Engineer: The target is a HutD family protein from Crenobacter cavernae. Its site consists mostly of strands, two of which pair with strands of a 64-residue minibinder.

Target: MEERRRQHAPGRDPPAGADLETFDYRISLANVASDGPFSFFSGVDRTLALITGERDGDGLELSFADSATHHSLTPQSAPLVFAGELAVVSRLTGGPVLDFNVMTRRARCRHRVSELRLTEALTLAHGADTFLLLAAGDACTANDGFRCETLARLDALSLAVPGVLTLTPHGPCRLFRIEILPAGA

Starting binder: MKRSDYLYVLERSRDEDGNADRWRFRYYVNDEVVEEYEGDREENAIIVFRADSDKGEISFRFRL

Here is the predicted structure of the unmutated complex.
């Protein structure tokens, strides 16, 4: 088991020069309990989505340096895509929220985040470096023909190589699918 | 009771030859590193990260 040593403010990266300049991609899950700026990421594309808030109306107001408008983000909002070079300040509109953030180094790879709302079994083909996050609702069983794993809320499944997966929800559930894709076209 | 700020970070990178599949997991509570893992990962794995909310915190765990 590796020992741990790192400081980071919520919604921000670790201090510069610590580890971030070498990643191809990053996936993070944060409990955001305070307002603050996002860190600058040269050459990075980002997607941010909210998973939970404690009450109706809980969310984030995002202020982008290149716009006079705000973006309101709630758990029901579509994932928000933006460049890592864009200065962003977030403000809680209520209590703490849980979010996830996907970053890809533009020269190395791309990403796509999509939502799956399941009430019945679904069989899907997936690429390498695919992640599934159970965001809300009932448990879901994933089966790749070799292994079977049941995901509870906030479990994430990492799929390293291309394959076919059958997802069997135990009741209505919502997952995010995170796909890491080759750079370029 | 005050709620904690926490952050889970999973990063993936490769060596210069593109052969090693290296990744790092870190978990922060109030800007302090609580847990960290770094190493190579086997291909063709399904890995489940378990969030543990029993103590009001969320953590990822690797399952083999």
């Amino acid at each position: 088991m590796e020992e741990r040593r790192r400081q980071h403010a919520p919604g921000r990266d670790p201090p510069a020069g610590a580890d971030l300049e070498t990643f191809d991609y990053r996936i993070s899950l944060a409990n955001v309990a305070s307002d603050g700026p996002f860190s600058f990421f040269s050459g990075v594309d980002r997607t941010l989505a909210l998973i939970t808030g404690e009450r109706d109306g809980d969310g984030l107001e995002l202020s982008f340096a290149d716009s006079a408008t705000h973006h309101s983000l709630t758990p029901q909002s579509a994932p928000l895509v933006f460049a890592g070079e864009l200065a962003v300040v977030s403000r809680l509109t209520g209590g703490p929220v849980l979010d996830f953030n996907v970053m890809t180094r533009r020269a190395r790879c791309r990403h796509r985040v999509s939502e799956l709302r399941l009430t019945e079994a679904l069989t899907l083909a997936h690429g390498a470096d695919t992640f599934l996050l159970l965001a809300a609702g009932d448990a879901c069983t994933a089966n790749d023909g070799f292994r079977c794993e049941t995901l509870a809320r906030l479990d994430a499944l990492s799929l390293a190589v291309p394959g076919v997966l059958t997802l069997t929800p135990h009741g209505p559930c919502r997952l995010f699918r995170i796909e890491i894709l080759p750079a370029g076209a | 009771m005050k709620r904690s700020d926490y952050l889970y970070v999973l990063e993936r990178s490769r060596d210069e030859d593109g052969n090693a599949d290296r990744w790092r997991f870190r978990y922060y509570v109030n800007d302090e590193v609580v847990e960290e893992y770094e190493g190579d990962r086997e291909e063709n794995a399904i890995i489940v990260f378990r969030a543990d909310s029993d103590k009001g915190e969320i953590s990822f765990r690797f399952r083999l």

Analyst: Every structure here is computed rather than measured, as is every verdict on whether binding rises, falls or holds.

Engineer: What happens to predicted binding with Y37→A, A51→P and G56→P? Of these binder residues, only loop residue A51 has steady contacts, touching target L154 and hydrogen-bonding through its backbone to target D155.

Analyst: Predicted binding is roughly unchanged, so the parent sequence stays. In a shifted pose, P51 still touches target L154 but loses the hydrogen bond, as might be expected without a backbone NH. A new salt bridge from binder R61 to target E149 may compensate.

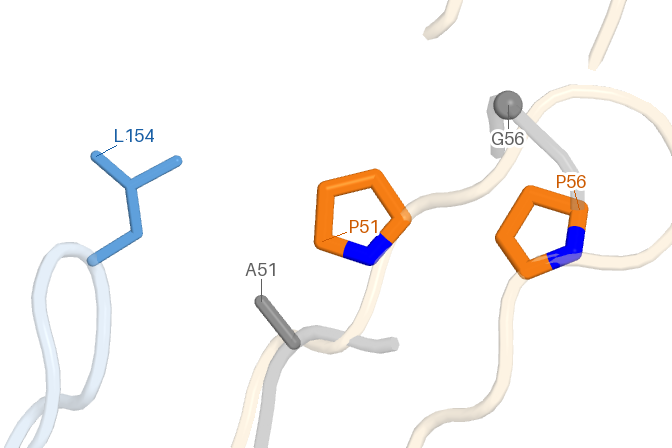
A51→P and G56→P with target L154, showing old side chains in gray, new ones in orange and target residues in blue. In every panel, a dashed line is a polar contact in that particular model; some don't hold up in repeat predictions, and the text doesn't count them.

Engineer: Is L10→I expected to make a weaker binder? In the first strand, L10 pairs backbones with target I27 and rests against target F131.

Analyst: Stronger, in fact, by prediction, and this becomes the parent sequence. I10 keeps both contacts, while the binder shifts, losing contacts with target N31 and gaining S34, G36 and F38. Beta-branched isoleucine may suit the strand better.

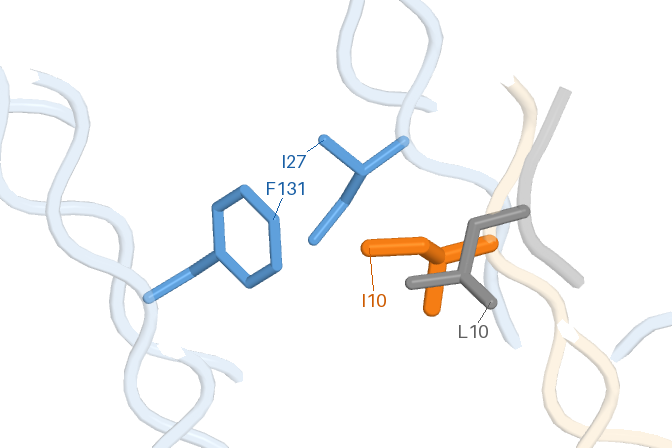
L10→I with target I27 and F131.

Engineer: Is the R12→G design predicted to bind more weakly or more strongly? R12 pairs backbones with target D24 and Y25, leans on that tyrosine and forms a salt bridge with target D129.

Analyst: More strongly, the prediction says, so it is carried forward. G12 keeps the pairing, the pose shifts, and binder R14 switches its salt bridge from target D24 to D129. Removing one arginine may make room for the other.

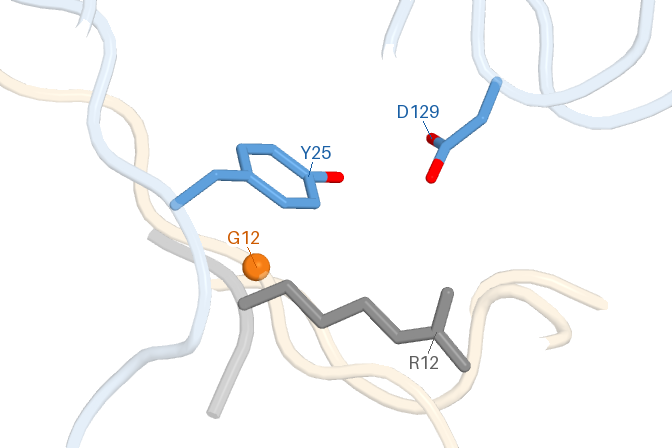
R12→G with target Y25 and D129.

Engineer: Is A51→F deleterious, given the alanine's contacts with target L154 and D155?

Analyst: No, it is predicted to be neutral and is not kept. F51 has no steady contact, and the shifted binder loses some fourth-strand pairing. Binder W23 now meets target F131 and S158, perhaps offsetting that.

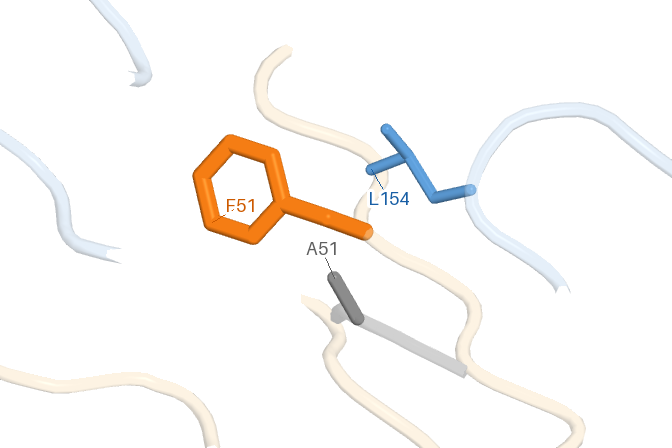
A51→F with target L154.

Engineer: Is R3→L bad news? This loop arginine pairs backbones with target A33 and S34 and touches target D35, G36 and F38.

Analyst: Neither good nor bad for modelled binding, so R3 stays. Leucine touches target R6 and G36 and keeps a backbone bond to target S34, suggesting that the charge is dispensable.

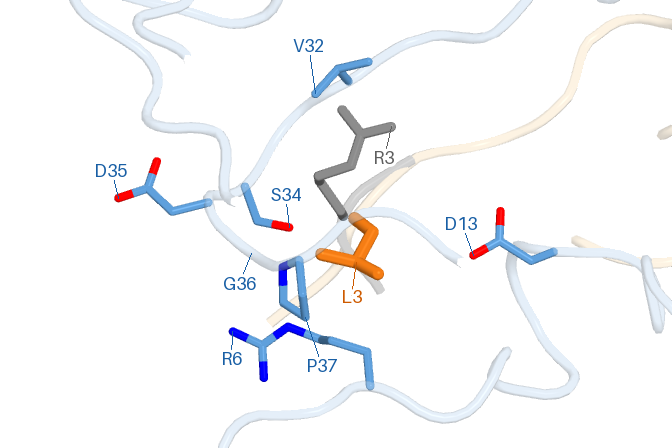
R3→L with target R6, S34, D35 and G36.

Engineer: How does V33→H affect recognition? This third-strand valine has no steady target contact.

Analyst: Predicted recognition suffers badly. The pose shifts, and histidine only grazes target Q7 and H8. The contacts don't explain so large a loss, though valine may support the binder's own sheet.

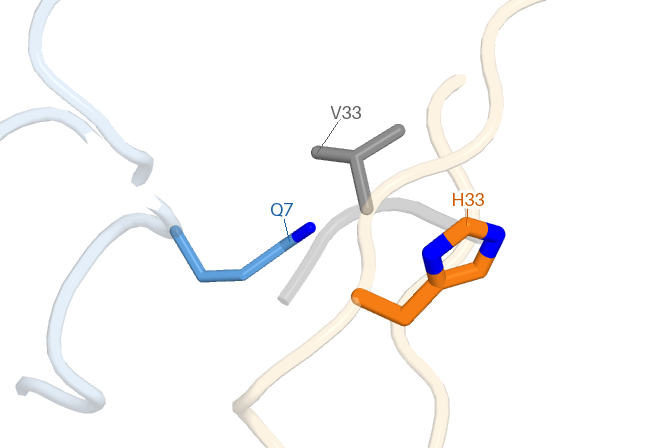
V33→H with target Q7.

Engineer: What happens with E11→V? In the first strand, E11 lies against target F23 and forms a salt bridge with target R26.

Analyst: Computed binding gets far weaker. Valine touches target A18, D19 and F23 but cannot form the salt bridge, which is the likely cost.

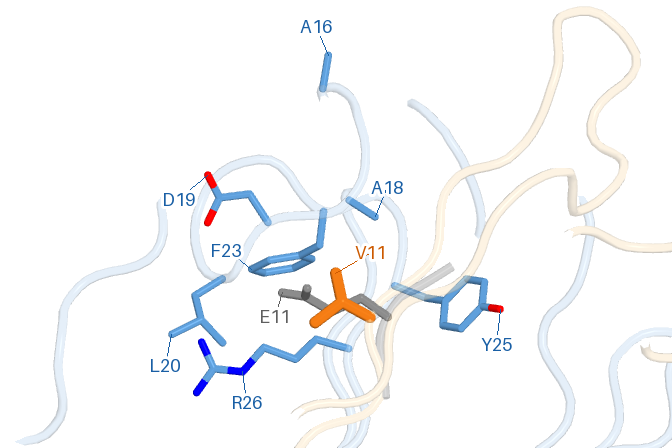
E11→V with target A18, D19, F23 and R26.

Engineer: Do V9→S, D31→G and I46→D together weaken modelled binding? V9 touches target R26, loop residue D31 has no steady contact, and fourth-strand I46 touches target L159.

Analyst: They are predicted to strengthen it, and all three join the parent sequence. S9 and D46 keep those contacts, while G31 makes none. D46 adds a hydrogen bond to the backbone of target A160, despite the like charge of target D144 nearby, and binder R41 bonds to the backbone of target S158. These polar contacts may help, but no single mutation can take the credit.

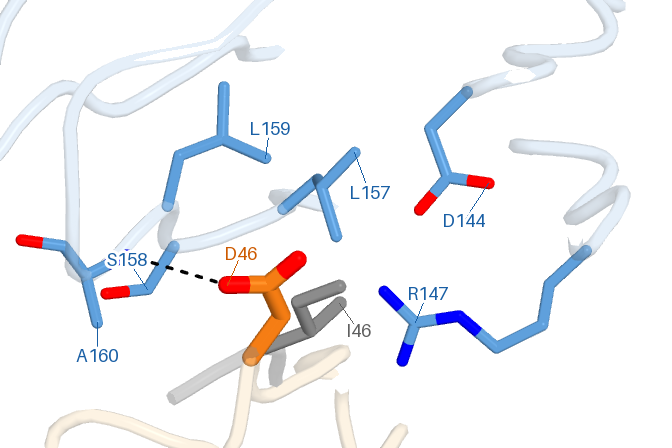
I46→D with target D144, S158, L159 and A160.

Engineer: Is the Y6→K design expected to bind more weakly or more strongly? First-strand Y6 hydrogen-bonds to target R26 and lies across target R26, S28 and A30.

Analyst: More weakly, going by the prediction. Lysine finds no lasting contact, probably because a flexible cation poorly replaces a flat ring beside an arginine.

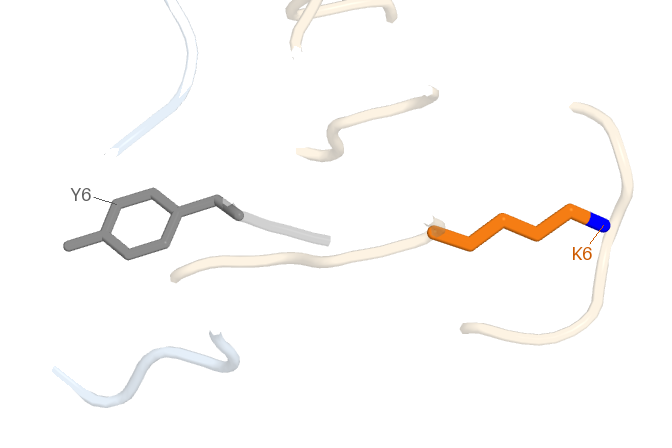
Y6→K, with no target residue close enough to be drawn.

Engineer: Is Y8→L deleterious? Y8 meets target L29 through both backbone pairing and side-chain packing, and hydrogen-bonds to the backbone of target L154.

Analyst: Yes, severely so for predicted binding. Leucine keeps only the pairing, the pose shifts, and binder R41 loses its contacts. Tyrosine seems to tie the two halves of the site together.

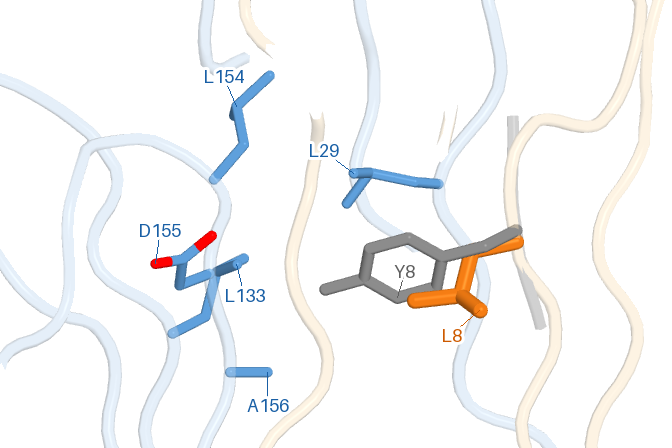
Y8→L with target L29, L133 and L154.

Engineer: Is R41→F bad news? This loop arginine hydrogen-bonds to target S158 and touches target A160.

Analyst: Expected binding is about the same, and R41 stays. Phenylalanine settles against target F131 instead, so aromatic packing may make up for the lost hydrogen bonds.

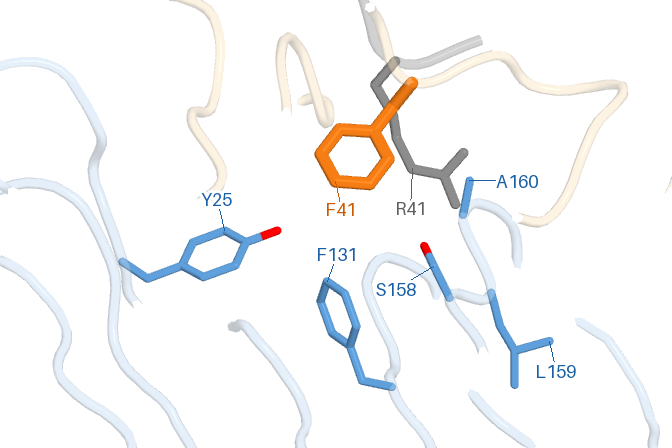
R41→F with target F131, S158 and A160.

Engineer: What does R61→N do to recognition? R61, in the fifth strand, lies against target R147 and E149.

Analyst: Recognition suffers in the model. Asparagine merely brushes target E149, and is probably too short to cover the same surface.

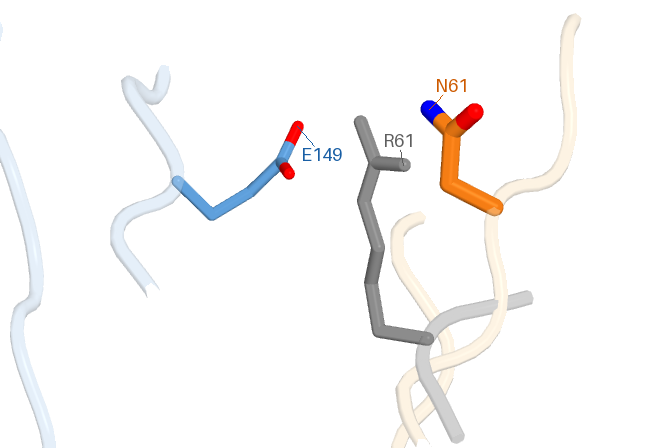
R61→N with target E149.

Engineer: What happens with Y8→M, replacing the tyrosine that links target L29 and L154?

Analyst: Predicted binding gets weaker. Methionine keeps both pairing and packing with target L29 but lacks the bond to target L154. That retained packing may explain why it costs less than leucine.

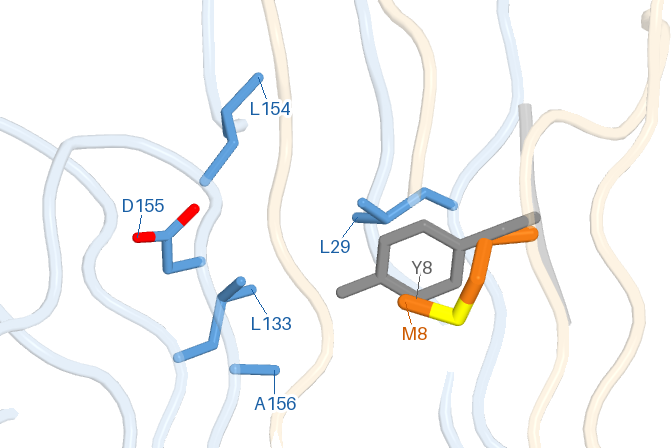
Y8→M with target L29, L133 and L154.

Engineer: Is E11→R expected to make a weaker binder? The glutamate touches target F23 and pairs its charge with target R26.

Analyst: Yes, it is predicted to be weaker. Arginine still touches both and adds hydrogen bonds to the backbone of target L20 and E21, but puts like charges together. As with valine, losing the salt bridge probably hurts, though the new bonds may soften the loss.

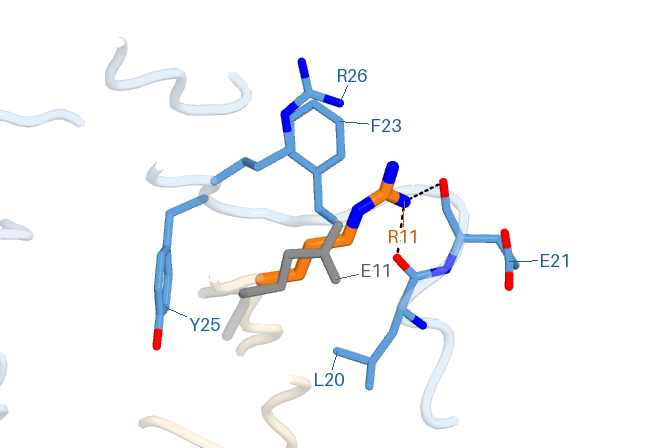
E11→R with target L20, E21, F23 and R26.

Engineer: Is a design with R3→T, Y8→L and R41→F predicted to bind more weakly or more strongly? R3 contacts the target loop around G36 as well as S90, Y8 links target L29 and L154, and R41 meets target S158 and A160.

Analyst: Weaker binding is expected. In a shifted pose, T3 and F41 only skim the target, while L8 holds target L29 but not L154. Y8→L is the likeliest cause because it hurts alone, though the drop is smaller here.

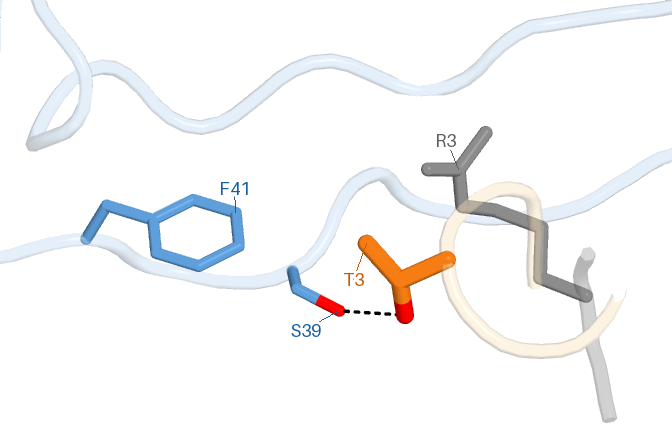
R3→T with target S39 and F41.

Engineer: Is combining S4→D, Y8→V and D46→F deleterious? S4 touches target V32, Y8 links target L29 and L154, and D46 meets target L159 and A160.

Analyst: Yes, predicted binding falls sharply. The pose shifts, D4 has no steady contact, and V8 keeps only its backbone pairing. F46 spreads over target D144, R147, E149, L157 and L159 without rescuing the design. Losing the tyrosine plausibly contributes, but the effects cannot be separated.

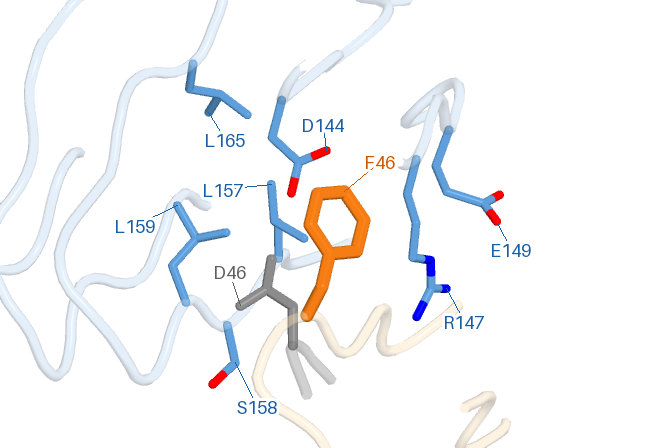
D46→F with target D144, R147, E149, L157 and L159.

Engineer: How does S4→E affect recognition? That serine begins the first strand, against target V32.

Analyst: Modelled recognition looks essentially the same, so S4 stays. Glutamate touches target A30 and V32 but approaches target D99, so repulsion may cancel the added packing.

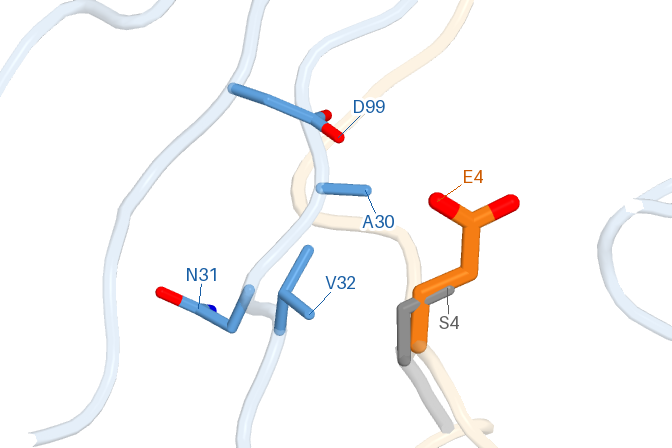
S4→E with target A30, V32 and D99.

Engineer: Which design is best overall?

Analyst: The one carrying V9→S, L10→I, R12→G, D31→G and I46→D. It is predicted to bind far better than the start, with a confidently modelled interface.

Final binder: MKRSDYLYSIEGSRDEDGNADRWRFRYYVNGEVVEEYEGDREENADIVFRADSDKGEISFRFRL

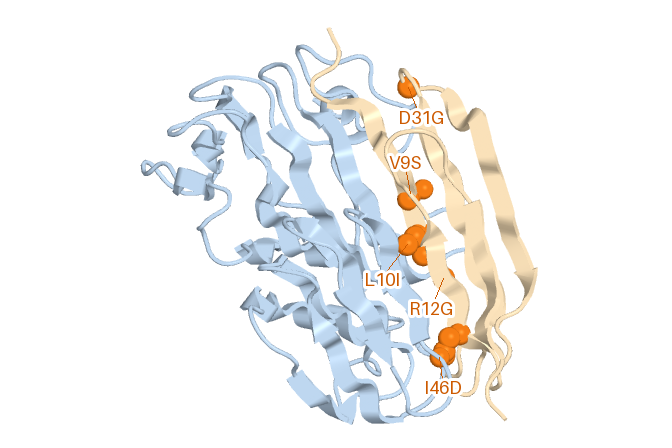
The whole final complex, with the target pale blue, the binder pale orange and side chains that differ from the start as orange spheres.

Engineer: What does this target want from a binder?

Analyst: The predictions favor backbone pairing along target D24 to N31 and A156 to S158, supported by specific side chains. On the binder, they favor tyrosine at 8 to link target L29 and L154, tyrosine at 6 and glutamate at 11 to engage target R26, and a long arginine at 61 against target R147 and E149. They prefer isoleucine at 10 against target F131, and glycine at 12, with binder R14 reaching target D129. Binder S9, G31 and D46 are favored as a group.

Binder positions 3, 4, 41 and 51 tolerate some substitution. The predictions argue against aliphatic replacements at 8, lysine at 6, losing the acid at 11, asparagine at 61, and histidine at 33, even though the valine there makes no steady contact with the target.